Designing a minibinder against a Bacillota thioredoxin

Target, thioredoxin from Bacillota: MTLKKNILNVFLVIMIEEININQLEKLIENKEDFILQISLEQCPYCLELRSIEEDLVTENSITIYEYTVKTKNDNDIDYITSILPSLQYYPSIYKFTDGKFTNELDLSEWNDLEERLINWLDKNKIN

Starting minibinder: NEYRKELLDALERFIENVEFSKENEGKREEFKRRLQEIRKIEDEEEARKEAHRLYLEVIAALMQ

In silico complex, binder last:
Amino acid sequence: MTLKKNILNVFLVIMIEEININQLEKLIENKEDFILQISLEQCPYCLELRSIEEDLVTENSITIYEYTVKTKNDNDIDYITSILPSLQYYPSIYKFTDGKFTNELDLSEWNDLEERLINWLDKNKIN
Amino acid sequence: NEYRKELLDALERFIENVEFSKENEGKREEFKRRLQEIRKIEDEEEARKEAHRLYLEVIAALMQ
């Protein structure tokens, strides 16, 4: 049991799926449970977060949907701030339950990020 | 340290290339000066904290 479980989980990783605004609207309209990451194009700490996420091995497969803000994307940012009025920095990661924001990983501090990310994802995992 | 240099170089390019509002455009040169002071910090933990603090201020200026 334990050995089989560990073997199956060794190859499970975080999957980052880039989405556009229409896909995000669908997730919300359908009242889905999901993890949303907001990034800014070419921001240095967004690149670092992505590197950490790509190296993580988790017990279960985890999908993070990512929307990347463009520096001149006015219309899309208005929608993002309407569903995430607390958005203050990039990158940021949120849990949505029934299509509504419920929880955020505190990325205003950049210490122990890998451990904090794993713990947060485990607490907020889907299914 | 190669990793720190890469991060700070990326942060410098970010500061140089982002579009601030007219009101905040004057902050660009101050952000760049602070980055150069951060490059001089010997303590790695202090340098990392100061770099991230600077980045958050740059982001705040962009979002205004």
């Amino acid at each position: 049991m334990t050995l089989k479980k560990n073997i199956l989980n060794v190859f499970l990783v975080i999957m980052i799926e880039e989405i556009n605004i229409n896909q995000l609207e669908k997730l919300i309209e359908n009242k889905e449970d999901f993890i949303l990451q907001i990034s800014l194009e070419q921001c240095p700490y967004c690149l670092e977060l992505r590197s950490i996420e790509e190296d993580l091995v988790t017990e279960n497969s985890i999908t993070i949907y990512e929307y990347t803000v463009k520096t001149k994307n006015d219309n899309d940012i208005d929608y993002i701030t309407s569903i995430l009025p607390s958005l203050q920095y990039y990158p940021s990661i949120y849990k949505f339950t029934d299509g509504k924001f419920t929880n955020e990983l505190d990325l205003s501090e950049w210490n122990d990020l890998e451990e904090r990310l794993i713990n947060w994802l485990d607490k907020n995992k889907i299914n | 340290n190669e990793y720190r240099k890469e991060l700070l170089d990326a942060l410098e390019r970010f500061i140089e290339n982002v579009e601030f509002s007219k009101e905040n455009e004057g902050k660009r040169e101050e952000f760049k000066r602070r980055l150069q002071e951060i490059r001089k910090i010997e303590d790695e933990e202090e340098a990392r904290k100061e770099a991230h603090r600077l980045y958050l201020e740059v982001i705040a200026a962009l979002m205004q």

The structures here are computed rather than measured, so every effect on binding is a prediction.

Candidate 1. The binder substitutions L56A/I59T score far below the starting design. In the binder's third helix, L56 lies against target Y89, and I59 against target Y89 and Y90. A56 has no lasting contact, T59 only grazes target Q88, and binder H52 loses target E109. The shorter side chains probably leave the tyrosines uncovered, though their separate effects are unknown.

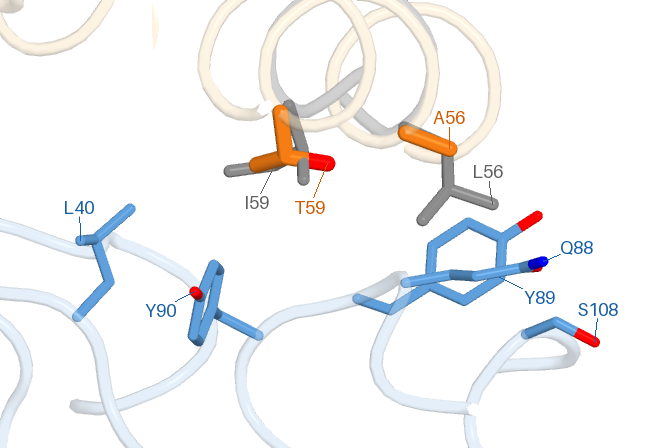
L56A/I59T near target Q88, Y89 and Y90, with old side chains in gray, new ones in orange and target residues in blue. Here and below, any dashes link polar atoms that lie close in one sampled model; the text follows the consensus of the predictions, so the two can differ.

Candidate 2. H52I also scores far below the start. H52, in the third helix, touches target Y45, S108, E109 and W110, and its backbone hydrogen-bonds to Y45. With isoleucine, the binder cannot be placed on the target with confidence. This site may need a flat ring with a polar edge, which a branched aliphatic side chain cannot supply.

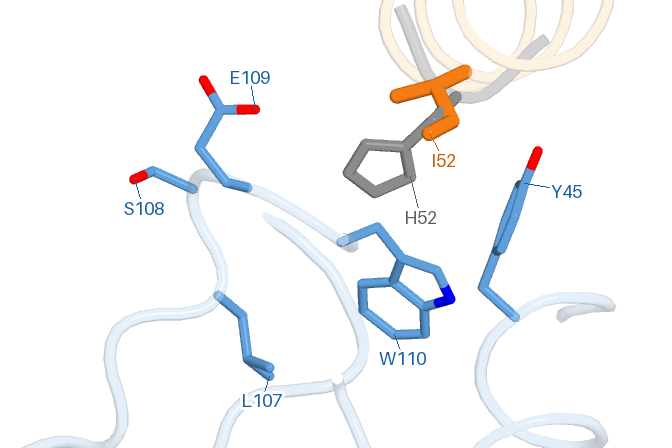
H52I beside target Y45, S108, E109 and W110.

Candidate 3. With L11Y, in the first helix, the design falls far below the start. Both side chains rest on target P44, but the surroundings shift. Binder L7 moves from target Y45 to P44 and E48, and the backbone of binder A51 bonds to Y45. Binder H52 and M63 lose target E109 and Q88, respectively. In this design, the larger ring may disturb how the helices sit.

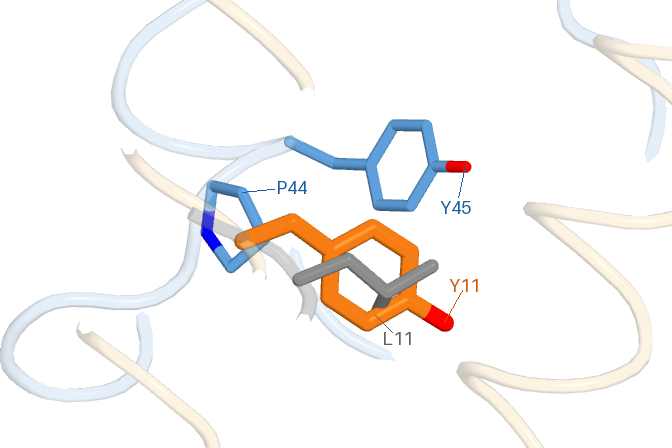
L11Y beside target P44 and Y45.

Candidate 4. R13E/K40E scores about level with the start and is not kept. These positions, in the binder's first and second helices, have no persistent contact with the target before or after. Reversing both charges appears to matter little away from the interface.

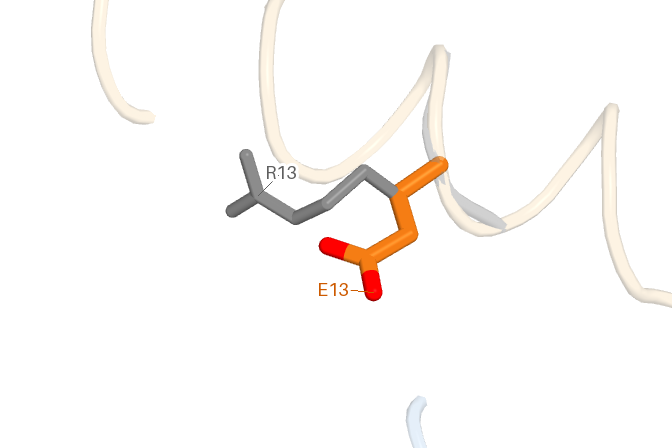
R13E, with no target residue near enough to be drawn.

Candidate 5. L62Y scores above the start and becomes the best design so far. Near the end of the third helix, L62 only brushes target L40. Y62 settles against L40 and target K72, and forms hydrogen bonds with K72 that involve the backbone of each residue. The ring probably helps by covering the leucine and the hydrocarbon stretch of the lysine.

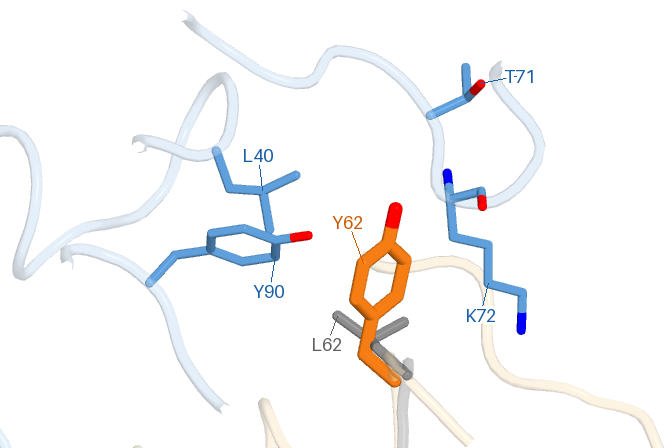
L62Y among target L40, T71, K72 and Y90.

Candidate 6. F14W/R48V comes in below the best design so far. In the first helix, W14 touches target L40, C43 and P44, as F14 does. In the third, the light contact of R48 with target Y45 and W110 becomes a light contact of V48 with target N111. New hydrogen bonds appear elsewhere, but binder I59 loses target Y89 and Y90, and the backbone of binder Y62 loses its bond to target K72. Either substitution could be loosening that end of the helix.

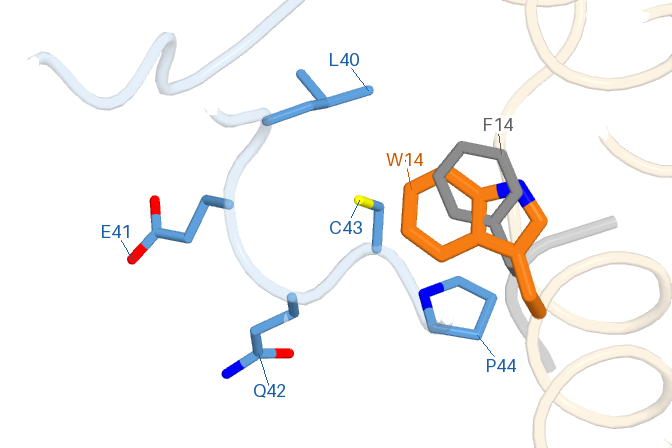
F14W beside target L40, C43 and P44.

Candidate 7. Y62H scores much the same as the best design so far, so tyrosine stays. H62 still lies along target K72 and bonds to it through its own backbone, but gives up target L40 and the bond to the K72 backbone. Binder E19, in a loop, now touches K72 and bonds to that backbone instead, which may compensate for the smaller ring.

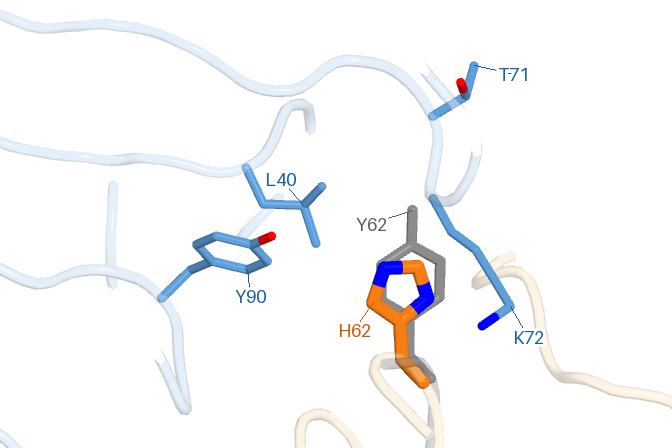
Y62H near target L40 and K72.

Candidate 8. The pair Y55E/Y62N lands far below the best design so far. Y55, midway along the third helix, covers target P44, Y45 and Y90 and hydrogen-bonds to the Y90 backbone, while Y62 holds target L40 and K72. The new design has no reliable docked position. Trading both rings for small polar side chains plausibly removes too much buried surface, but neither can be blamed alone.

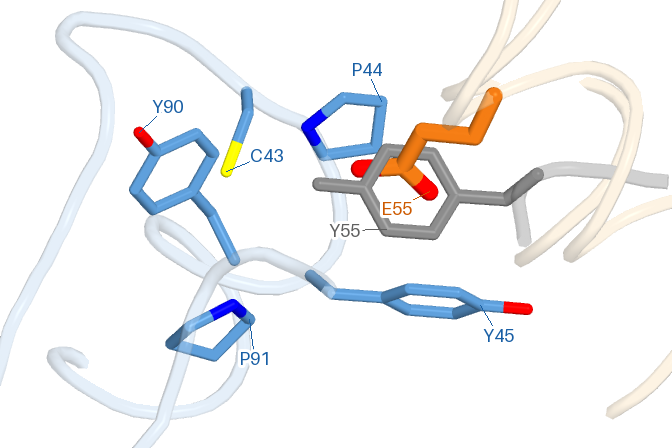
Y55E beside target P44, Y45 and Y90.

Candidate 9. F20L/H52Y scores above the best design so far, and both substitutions are carried forward. Loop residue F20 only skims target K72, and L20 has no regular contact. Y52 keeps the contacts of H52 with target Y45, S108, E109 and W110, and its hydrogen bond to the target L107 backbone, though not the bond to Y45. Binder E19 gains target K72, while binder I59 loses target Y89. A larger polar ring may fill the site at 52 better, but the gain belongs to the pair.

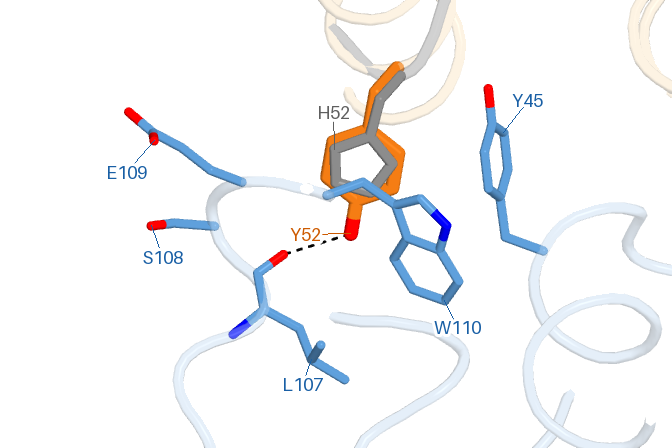
H52Y among target Y45, L107, S108, E109 and W110.

Candidate 10. R48Q/Y55H lifts the design above the best so far, and both are kept. R48 bonds to the target W110 backbone and touches target N111, whereas Q48 only brushes target Y45 and W110. H55 gives up the contacts of Y55 with target C43 and P44, retaining Y45 and the hydrogen bond to the target Y90 backbone. These losses do not explain the improvement, although they suggest that a compact ring able to make that bond is enough at 55.

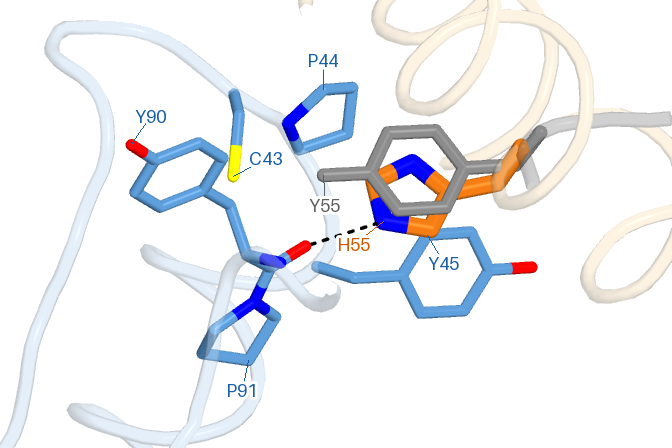
Y55H near target C43, P44, Y45 and Y90.

Candidate 11. F14M/Y62F scores on a par with the best design so far and is not adopted. M14 stays on target C43 and P44 but no longer reaches L40. F62 keeps the contacts of Y62 with target L40, K72 and Y90 and adds T71. Its hydrogen bond to K72 survives because it comes from the binder's backbone. Both replacements are hydrophobic, which probably suits this largely nonpolar patch.

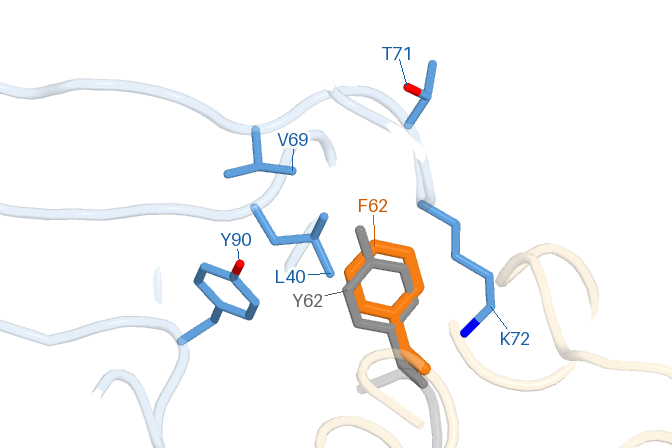
Y62F among target L40, T71, K72 and Y90.

Candidate 12. L20G/L56I drops below the best design so far. G20 loses a faint contact with target K72, while I56 touches target Y89 and S108 just as L56 does. Binder M63 gains target L40 and K72, but binder F14 loses L40, and binder Y62 loses target Y90 and its backbone bond to K72. A more flexible loop, or branching close to the helix backbone at 56, could cause this rearrangement.

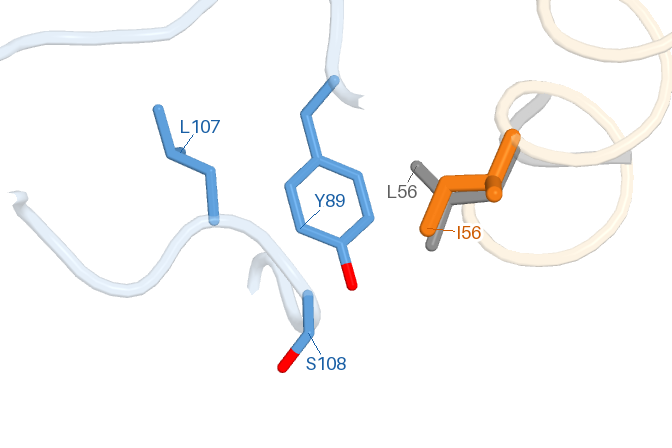
L56I beside target Y89, L107 and S108.

Candidate 13. With A10G/Q48M, the design scores roughly even with the best so far, which stands. A10, in the first helix, rests on target P44, and G10 hardly reaches it. M48 grazes target Y45, where Q48 grazes both Y45 and W110. Neither original side chain seems to contribute much to predicted binding.

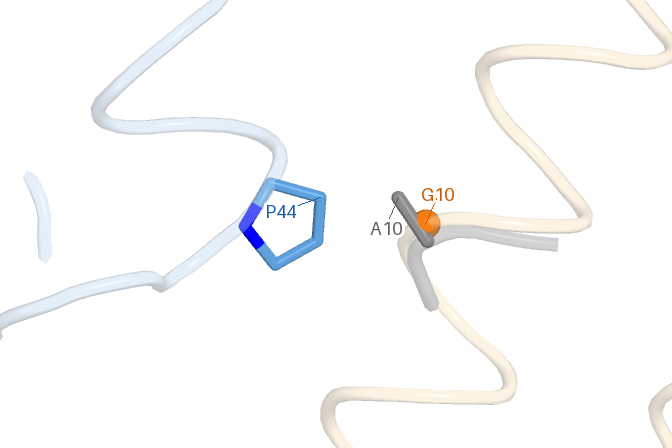
A10G beside target P44.

Candidate 14. L11F/I59Q scores below the best design so far. F11 adds target Y45 to the P44 contact of L11. Where I59 touches only target Y90, Q59 also reaches Y89 and hydrogen-bonds to the Y90 backbone. The added contacts do not account for the decline. One possibility is that burying a polar amide costs more in lost hydration than the new bond repays.

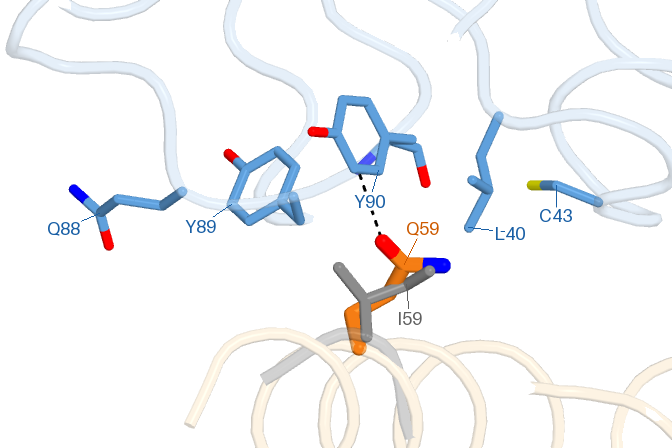
I59Q near target Y89 and Y90.

Candidate 15. L11Y/E19V scores about equal to the best design so far and is set aside. Y11 touches target Y45 as well as P44, and V19 loses the contact of E19 with target K72. L11Y alone is very costly in candidate 3, so its effect evidently depends on context. The smaller H55 might now leave room for it, or E19V might offset a penalty.

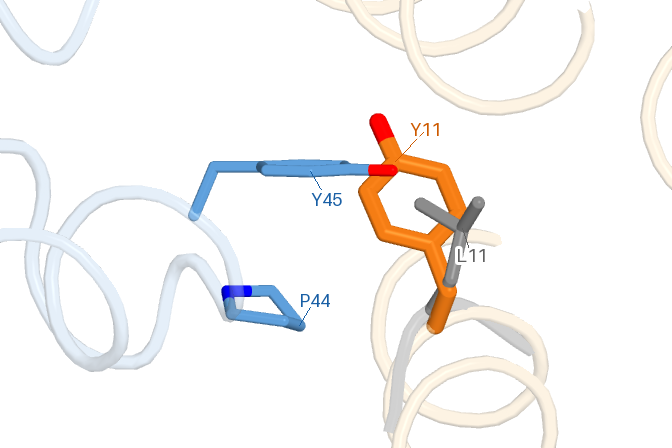
L11Y next to target P44 and Y45.

Candidate 16. L11M/I59H ends up below the best design so far. M11 extends from target P44 to Y45. H59 keeps target Y90, adds L40, C43 and Y89, and hydrogen-bonds to the Y90 backbone. As in candidate 14, a polar residue at 59 gains contacts in a design that does worse. This suggests a preference for isoleucine's nonpolar surface, although position 11 changes both times.

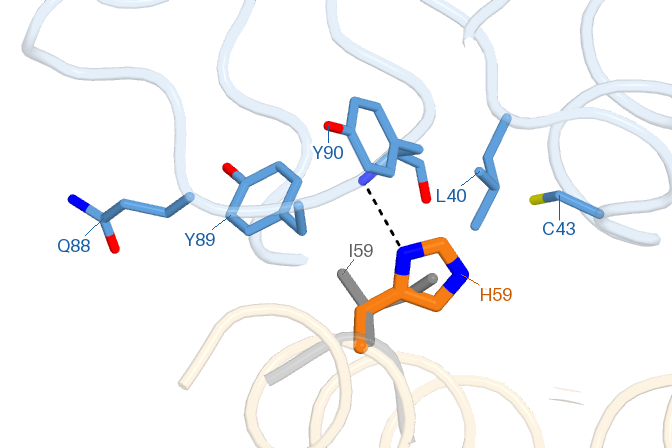
I59H among target L40, C43, Y89 and Y90.

Candidate 17. A10Y scores about the same as the best design so far, and alanine remains. Y10 leans on target P44 as A10 does, with no new partner. Together with the glycine variant, this suggests an edge position where size matters little.

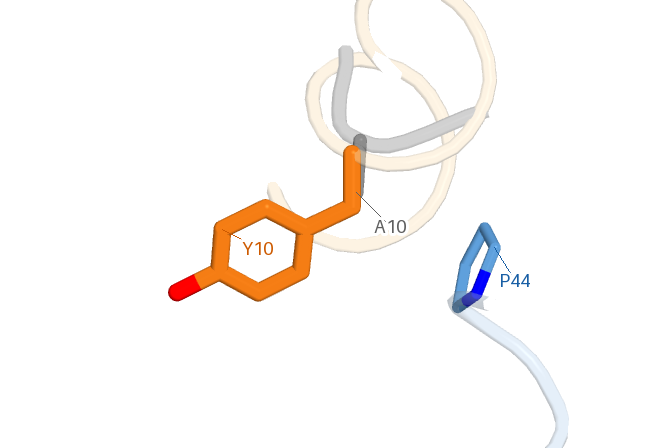
A10Y beside target P44.

Candidate 18. Y62F alone scores level with the best design so far and is not kept. F62 preserves the contacts with target L40, K72 and Y90 and the backbone hydrogen bond to K72, and adds T71. The hydroxyl therefore looks dispensable. It also follows that F14M is probably close to neutral in candidate 11.

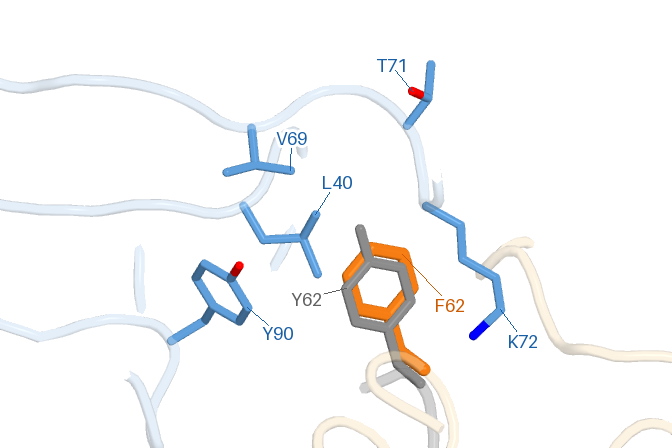
Y62F beside target L40, T71, K72 and Y90.

The best design overall is candidate 10, carrying F20L/R48Q/H52Y/Y55H/L62Y. It scores far above the start, and its interface is predicted with confidence.

Final minibinder: NEYRKELLDALERFIENVELSKENEGKREEFKRRLQEIRKIEDEEEAQKEAYRLHLEVIAAYMQ

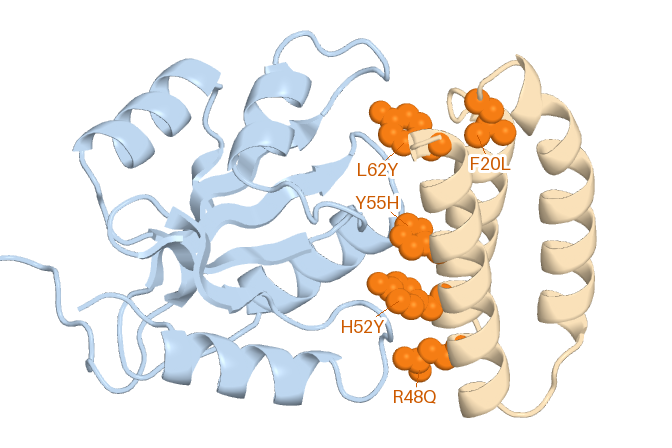
The final complex, with the target in pale blue, the binder in pale orange and the side chains that differ from the start as orange spheres.

For this target, the predictions favor an interface carried mainly by the binder's third helix. Position 52 suits a ring with a polar group, tyrosine in the best design, lying against target Y45, E109 and W110 and bonding to the L107 backbone. Position 55 suits histidine or tyrosine, covering target Y45 and bonding to the Y90 backbone. Position 62 favors an aromatic ring along target K72, with tyrosine, phenylalanine and histidine about equal. Between these, hydrophobic L56 and I59 cover target Y89 and Y90, and binder M63 meets target L87, Q88 and Y90.

The first helix adds a mostly nonpolar face. Binder L7 meets target Y45, L11 meets P44, and F14 spans L40, C43 and P44, while binder Y3 hydrogen-bonds to target E48. Position 10 appears tolerant, as do the charges at binder positions 13 and 40.

The predictions argue against isoleucine at 52, shrinking 56 and 59 together, and replacing the rings at 55 and 62 together with small polar residues. Polar residues at 59, tryptophan at 14 and isoleucine at 56 deserve caution, though each appears only with a second substitution. Bulk at 11 is a risk that depends on the rest of the design. Throughout, additional contacts alone are a poor guide to stronger predicted binding.